# Recognition of a Cetobacterium acetyltransferase by a minibinder

The site on this GNAT-family acetyltransferase from Cetobacterium combines an exposed β-strand edge, small nonpolar patches and several acidic side chains. A binder must bury the nonpolar surface while compensating polar groups for the water they lose. Here an 88-residue minibinder is mutated, and each candidate is compared with the baseline, the best design so far. All structures and effects on binding are computed predictions, and none comes from an experiment.

Target sequence: MIVVRETTTDDIENIYNHLNLNYVKKYCKNDEEEQKKNHERWYKFLISSPNYAMFTVEDLKGTFLGNVKFQLDEDFEGAEISLYLAECIRGRGYSTTIVNASIDELRFKYQNLKYVVAYILEENDRSILCFEKAQFKFKGQIEHGGIDYFLYMKVFE

Starting binder: MSEEEERRERREFREEILEVLEEHEDYIEERLARELEEGQEVELPTGVPGIRLRVIRRNGFLVLYFSKGRARVPIVIDVREVRRRRRR

The predicted pose of the binder on its target:
């Protein structure tokens, strides 16, 4: 059983350690390597900001399994999703359901939300499959920060 | 509400969720997993005042939505794994 809950300040260290693992850095579009102090200040800001929504993925025992981050547009109508899952739960079909459950919680919190976008590295086949199964539609190739991405979008009624 | 009070309430809610799961797990995994249609939702009684449980079938998973006031906690169960664990 996998729990998807709101991220708290107690999760910040686990998020830091997870983001510094080689396999996470390889696929993370935010390839930032910050000192622990800067990471803690930044994530405390994110958790308190209405322009970000963060969810922690864990098992029933409280074992940290990943993080889902949404960055809301200024009008709260669009959000960008970033998904970071522990290797032990990847490739088991959980990713798609975690994405959908996280979006449901986001939409409950932001009732004017109209769409979610994902920027996916072209070589990241697992993420591409995950978001396609979550009913995101391919919208094209886009350059973002000097890196080429596939743009996927899920639009709501 | 203070940050410490919110943290305490979250811990209490989590413990209540675990108790409800222990009571309902067999029913959810053995009956709802077979009978609930894709996208169909059912609400289950929890026996705990103020706690609601909705179960939704989505894409070969059950999503259990626990709520207490404005707090919500989704729990994801792979119904394919239920059949593999039934050997005892």
């Amino acid at each position: 059983m996998i729990v998807v809950r709101e991220t708290t300040t107690d999760d910040i260290e686990n998020i830091y350690n997870h983001l510094n693992l080689n396999y996470v850095k390889k696929y993370c579009k935010n390839d930032e390597e910050e000192q622990k102090k800067n990471h803690e200040r930044w994530y405390k800001f994110l958790i308190s900001s209405p322009n970000y929504a963060m969810f922690t993925v864990e098992d029933l025992k409280g074992t940290f399994l990943g993080n889902v981050k949404f960055q809301l547009d200024e009008d709260f109508e669009g959000a960008e999703i970033s998904l970071y899952l522990a290797e032990c739960i990847r490739g088991r079909g959980y990713s798609t359901t975690i994405v959908n459950a996280s979006i449901d919680e986001l939409r409950f919190k932001y009732q004017n939300l109209k769409y979610v976008v994902a920027y996916i590295l072209e070589e990241n086949d697992r993420s591409i499959l995950c978001f396609e199964k979550a009913q995101f539609k391919f919208k094209g190739q886009i350059e973002h920060g000097g890196i080429d991405y596939f743009l996927y979008m899920k639009v709501f009624e | 509400m203070s940050e410490e009070e919110e943290r305490r309430e979250r811990r209490e809610f989590r413990e209540e969720i675990l108790e409800v799961l222990e009571e309902h797990e067999d029913y959810i995994e053995e009956r709802l997993a077979r009978e609930l249609e894709e996208g169909q939702e059912v609400e289950l009684p929890t026996g705990v005042p103020g706690i609601r449980l909705r179960v939704i079938r989505r894409n070969g998973f059950l999503v259990l939505y626990f709520s207490k006031g404005r707090a919500r906690v989704p729990i994801v169960i792979d119904v394919r794994e239920v059949r593999r664990r039934r050997r005892r």

The binder's fourth strand pairs with the target's N-terminal strand at Ile2 and Val4. Its first helix runs past target Asp10 and Leu60, while its sheet faces the target helix bearing Thr97, Asp104 and Glu105.

1. Tryptophan in place of Arg14, on the binder's first helix, is predicted to be neutral. Arginine forms a salt bridge with target Glu58 and hydrogen bonds to the backbone of Asp59 and Leu60, but lies near the like-charged Arg5. Tryptophan instead rests on target Val3 and Leu60, and binder Leu18 loses its contact with Leu60. Nonpolar burial may offset the lost polar bonds.

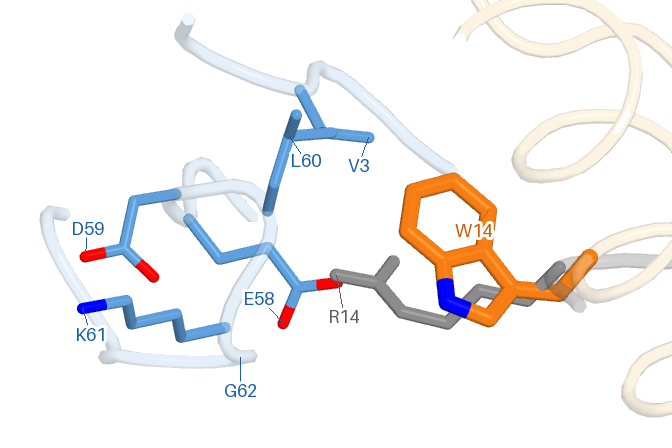
Tryptophan (orange) in place of Arg14 (gray), with target residues including Val3, Glu58 and Leu60 in blue. These views use one predicted model apiece and draw its polar contacts as dashes; the text goes by what most predictions agree on, which may be fewer bonds.

2. With aspartate in place of Tyr65, on the third strand, predicted affinity decreases. Tyrosine hydrogen-bonds to target Asp104, whereas the mutant cannot be placed reliably. A carboxylate facing this acidic surface is probably repelled.

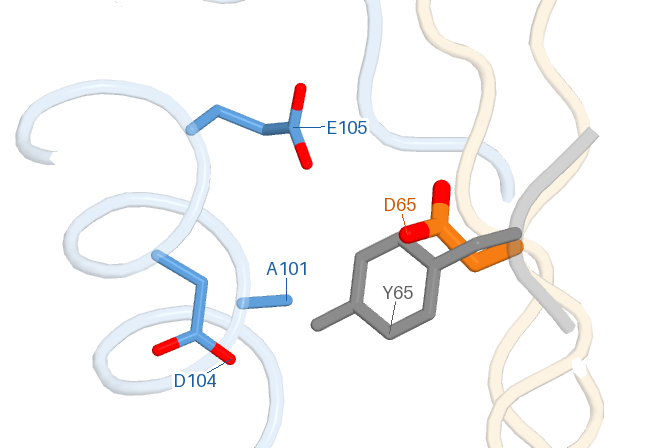
Aspartate in place of Tyr65, overlaid on the baseline pose near target Ala101, Asp104 and Glu105.

3. Tyrosine in place of Arg7, proline in place of Leu21 and glutamate in place of Val76 are together predicted to be deleterious. The original residues pair with target Asp10, touch Leu60 and cover Thr97, respectively. No dependable binding mode emerges. A lost salt bridge, a disrupted helix or a buried charge could each be responsible.

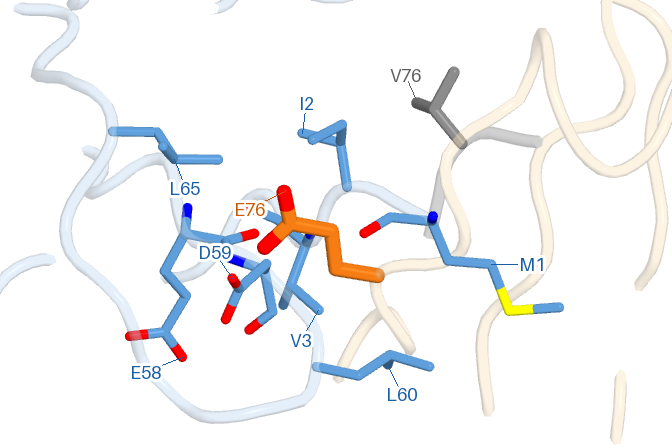
Glutamate in place of Val76, overlaid on the baseline pose near target Met1, Ile2 and Val3.

4. Given arginine in place of Glu3, histidine in place of Arg10 and leucine in place of Phe61, the modelled interface deteriorates. In the baseline, Glu3 grazes target Thr9, Arg10 lies against Thr8, and Phe61 covers Gly93, Tyr94 and Thr97. Leucine may fit that patch less well than a ring, but the candidate's position is too uncertain to tell.

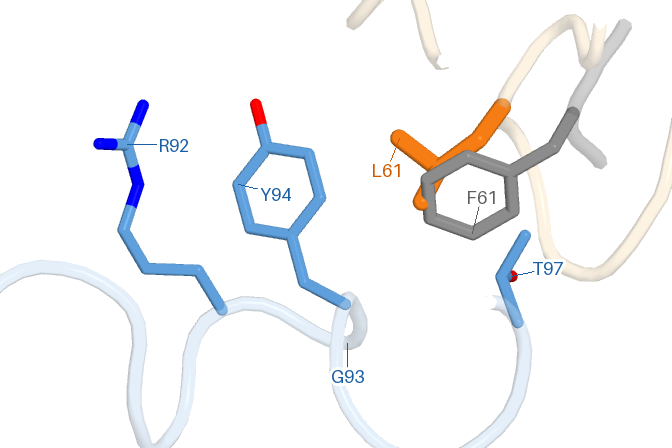
Leucine in place of Phe61, with target Gly93, Tyr94 and Thr97.

5. Phenylalanine in place of Arg7, valine in place of Leu21 and aspartate in place of Arg72 are expected to reduce affinity. The complex is poorly defined. The arginines had formed salt bridges with target Asp10 and Glu105, and Leu21 had touched Leu60. Reversing the charge beside Glu105 is one plausible cause.

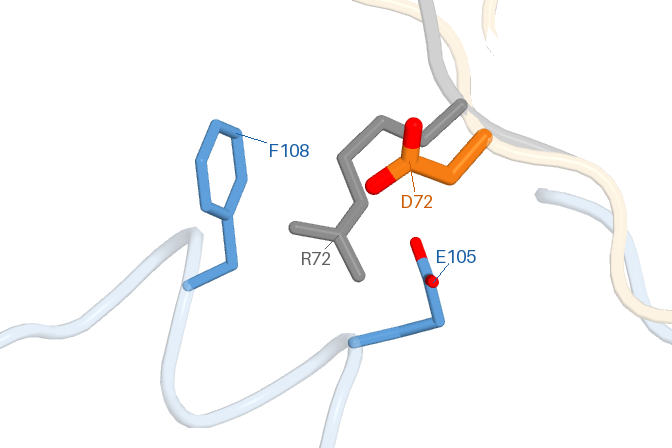
Aspartate in place of Arg72, with target Glu105 and Phe108.

6. With glutamate in place of Arg10, glutamine in place of Arg14 and valine in place of Leu18, predicted affinity is lower. These helix positions had engaged target Thr8, Glu58 and Leu60, and the candidate finds no convincing orientation. The helix loses positive charge beside an acidic surface as well as some nonpolar reach, and either may matter.

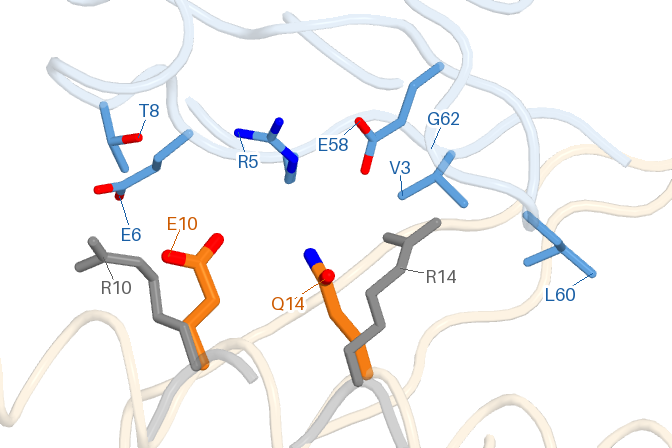
Glutamate in place of Arg10 and glutamine in place of Arg14, with target Arg5, Thr8, Glu58 and Leu60.

7. Lysine in place of Arg72, on the fourth strand, is predicted to be deleterious. Arginine pairs with target Glu105 and lies against Phe108, while lysine leaves the docking uncertain. Since the charge is preserved, the flat guanidinium group, able both to hydrogen-bond and to lie against a ring, seems important.

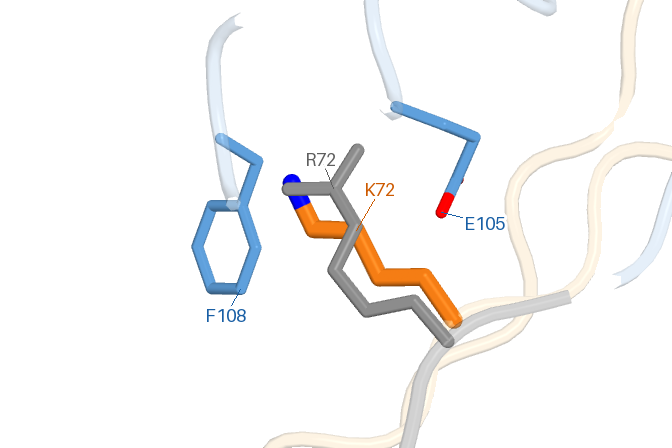
Lysine in place of Arg72, with target Glu105 and Phe108.

8. With valine in place of Pro74, also on the fourth strand, the modelled interface improves greatly, and this candidate becomes the baseline. Both residues make a backbone hydrogen bond with target Val4 and touch Val4 and Glu105. Binder Arg14 now also reaches target Val3, but the contacts scarcely explain so large a gain. Valine favors β-structure and has the amide hydrogen that proline lacks, so it may steady the pairing strand.

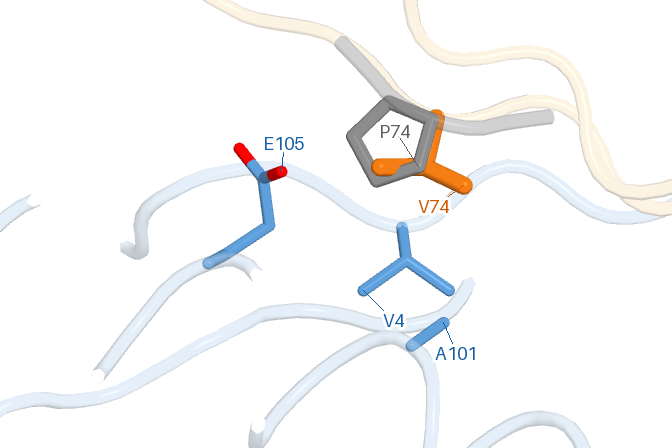
Valine in place of Pro74, with target Val4, Ala101 and Glu105.

9. Arginine in place of Glu29, histidine in place of Asn59 and phenylalanine in place of Arg72 are expected to reduce affinity. The first two give up marginal contacts with target Met1 and Thr96. Phenylalanine lies against target Asp104, Glu105 and Phe108 but cannot form a salt bridge, and binder Arg58 also loses its bridge to Asp104. Packing appears to be a poor substitute for charge pairing here.

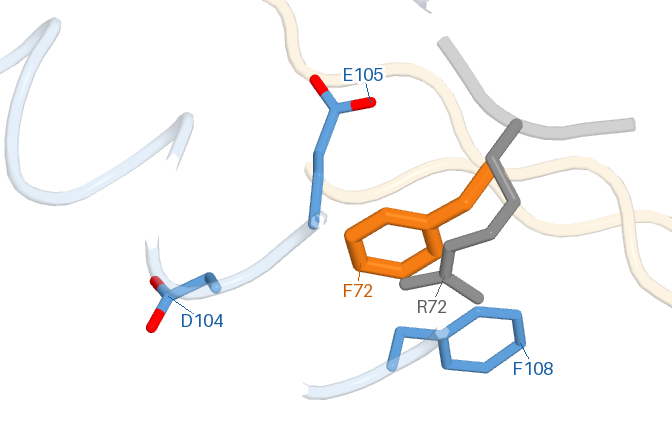
Phenylalanine in place of Arg72, with target Asp104, Glu105 and Phe108.

10. With histidine in place of Phe61, glutamate in place of Gly69 and alanine in place of Arg80, predicted affinity increases, and all three are carried forward. Histidine keeps the ring contacts with target Gly93, Tyr94 and Thr97 and adds a hydrogen bond to Thr97. Loop position 69 makes no lasting contact, and alanine forfeits a hydrogen bond to the backbone of target Arg92. The polar ring is a plausible contributor, though its effect is not isolated.

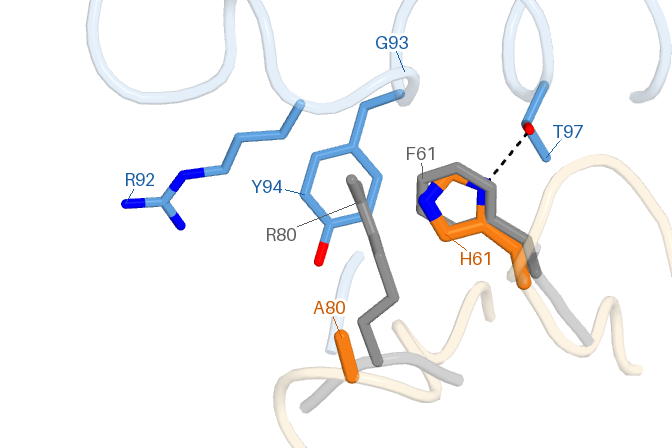
Histidine in place of Phe61 and alanine in place of Arg80, with target Arg92, Gly93, Tyr94 and Thr97.

11. Phenylalanine in place of Arg14 leaves predicted affinity essentially unchanged, and arginine stays. Like tryptophan, it trades the polar bonds around target Glu58 for packing on Val3 and Leu60. This position seems to accept either kind of interaction.

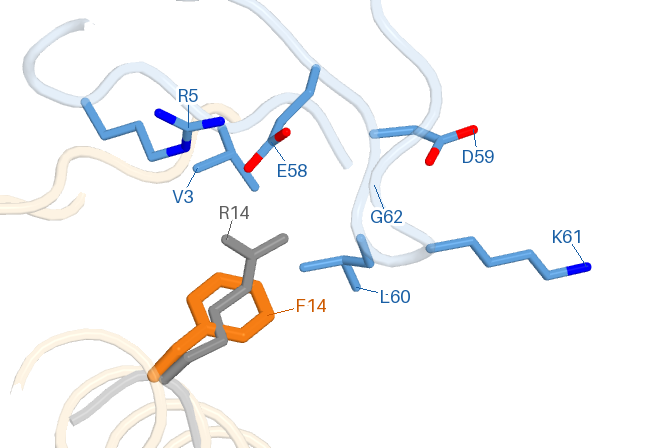
Phenylalanine in place of Arg14, with target Val3, Arg5, Glu58 and Leu60.

12. The modelled interface deteriorates with glutamine in place of Glu3, lysine in place of Arg58 and alanine in place of Ile75. Position 3 remains peripheral. Lysine, on the second strand, fails to keep the salt bridge with target Asp104, and alanine retains target Met1 but no longer reaches Val3. These losses apparently outweigh gains elsewhere, including a bridge from binder Asp78 to target Arg92.

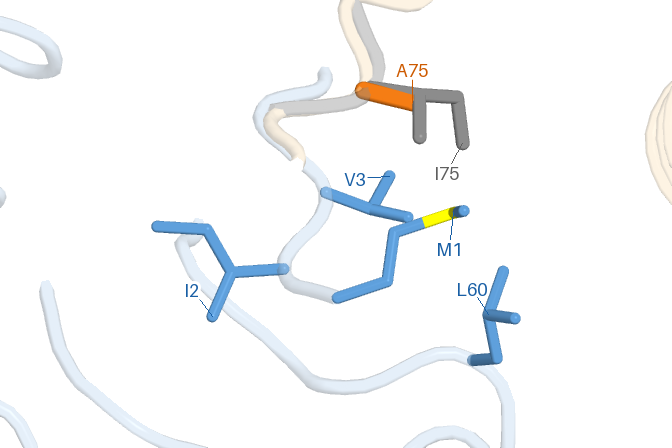
Alanine in place of Ile75, with target Met1, Val3 and Leu60.

13. Isoleucine in place of Glu3, phenylalanine in place of Tyr65 and methionine in place of Ile75 are predicted to be deleterious. Position 3 loses its faint contact with target Thr9. Phenylalanine still touches target Asp104 and Glu105 but lacks the hydroxyl that bonded to Asp104. Methionine keeps target Met1 and Val3 and adds Leu60. The missing hydrogen bond or the loss of β-branching may account for the decline.

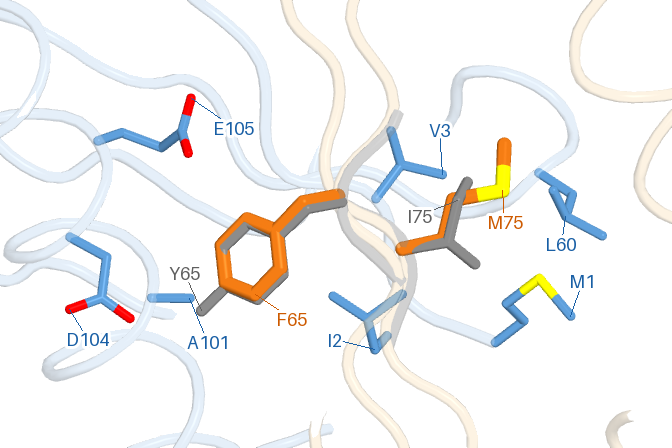
Phenylalanine in place of Tyr65 and methionine in place of Ile75, with target Val3, Leu60, Asp104 and Glu105.

14. Aspartate in place of Pro45, isoleucine in place of Val76 and methionine in place of Ile77 are expected to enhance affinity, and together form the new baseline. Isoleucine preserves the backbone bond to target Ile2 and extends the packing from Tyr94 and Thr97 to Ile98. Methionine keeps the contact with target Met1, loop position 45 has no steady partner, and binder Val74 loses its packing on target Val4. Fuller burial at 76 may help, although the mutations cannot be separated.

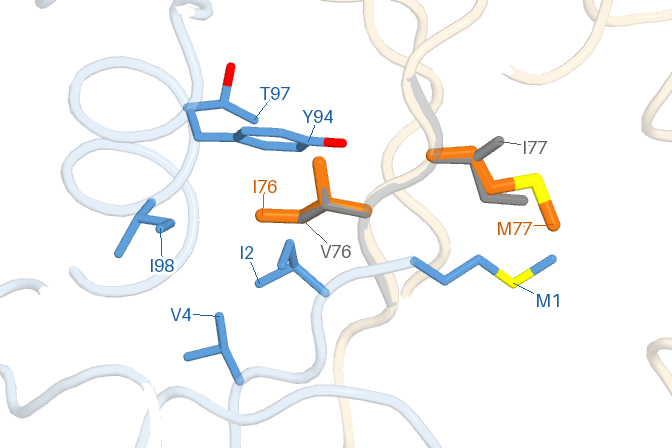
Isoleucine in place of Val76 and methionine in place of Ile77, with target Met1, Ile2, Tyr94, Thr97 and Ile98.

15. Predicted affinity is lower with glutamine in place of Glu3, alanine in place of Glu29 and tyrosine in place of Glu81. The glutamates only brush target Thr9, Met1, and Arg92 and Tyr94, respectively, and their replacements make no persistent contact. Such small changes do not clearly explain the result.

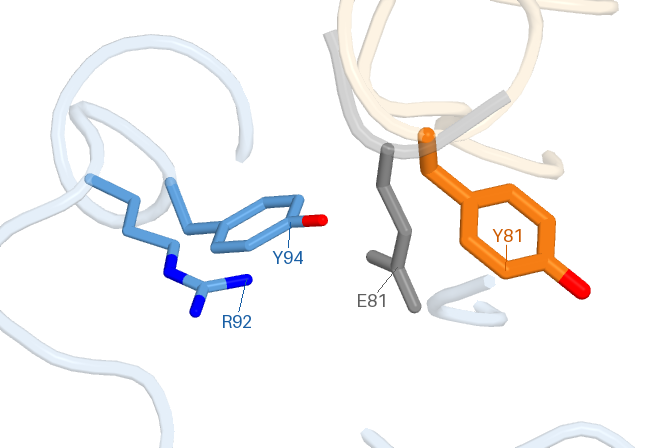
Tyrosine in place of Glu81, with target Arg92 and Tyr94.

16. With asparagine in place of His61, isoleucine in place of Val74 and lysine in place of Glu81, predicted affinity decreases. Asparagine hydrogen-bonds to target Thr97 and the Gly93 backbone but gives up packing on Gly93 and Tyr94. Isoleucine adds packing on target Val4 and Ala101, while lysine finds no partner. Losing the ring, or placing a positive charge near target Arg92, may cost more than these additions return.

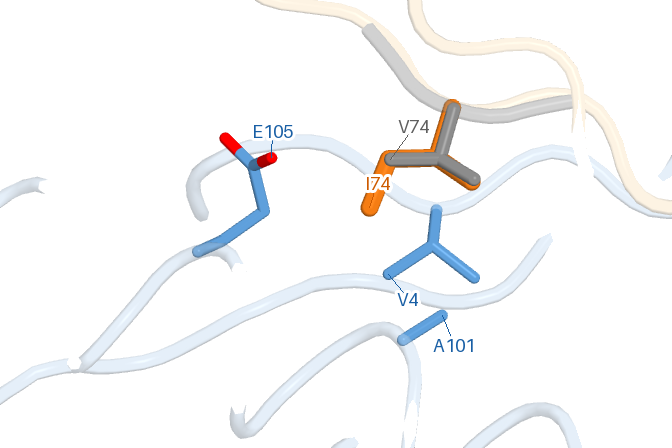
Isoleucine in place of Val74, with target Val4, Ala101 and Glu105.

17. Aspartate in place of Glu29, leucine in place of His61 and tryptophan in place of Tyr65 are predicted to be strongly deleterious. Aspartate loses a marginal contact with target Met1. Leucine and tryptophan still pack but lose the hydrogen bonds to target Thr97 and Asp104, and leucine no longer covers Gly93. Burying these polar groups without partners is a likely penalty.

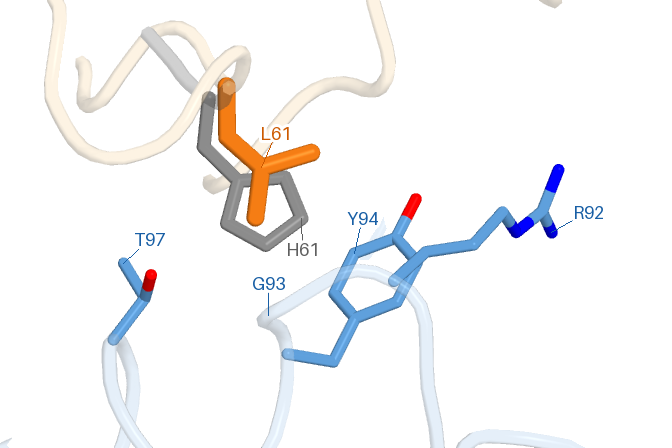
Leucine in place of His61, with target Gly93, Tyr94 and Thr97.

Candidate 14 is the best overall, with a confidently modelled interface and a predicted affinity far above that of the starting binder. It carries Asp45, His61, Glu69, Val74, Ile76, Met77 and Ala80.

Final binder: MSEEEERRERREFREEILEVLEEHEDYIEERLARELEEGQEVELDTGVPGIRLRVIRRNGHLVLYFSKERARVVIIMDVAEVRRRRRR

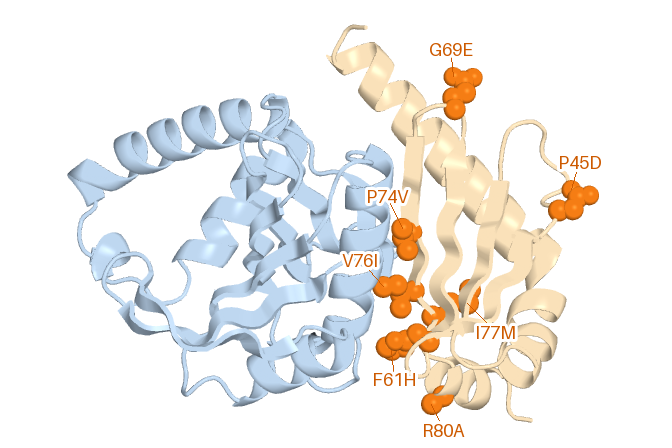
The final complex, with the target in pale blue, the binder in pale orange and the mutated side chains as orange spheres.

The predictions favor a binder strand that pairs with target Ile2 and Val4 and carries β-branched nonpolar residues at positions 74 to 76. Valine in place of proline at 74 is the clearest single gain. Around that strand they favor arginine at 72 for target Glu105 and Phe108, and tyrosine at 65 for Asp104. With less certainty, since these were changed only in combination, they favor histidine at 61 for target Thr97 and Tyr94, and arginines at 58 and 7 for Asp104 and Asp10. Position 14 accepts arginine or a large aromatic residue. The models disfavor acidic residues facing target Asp104 and Glu105, lysine as a stand-in for arginine there, and nonpolar replacements that leave Thr97 or Asp104 without their hydrogen-bond partners.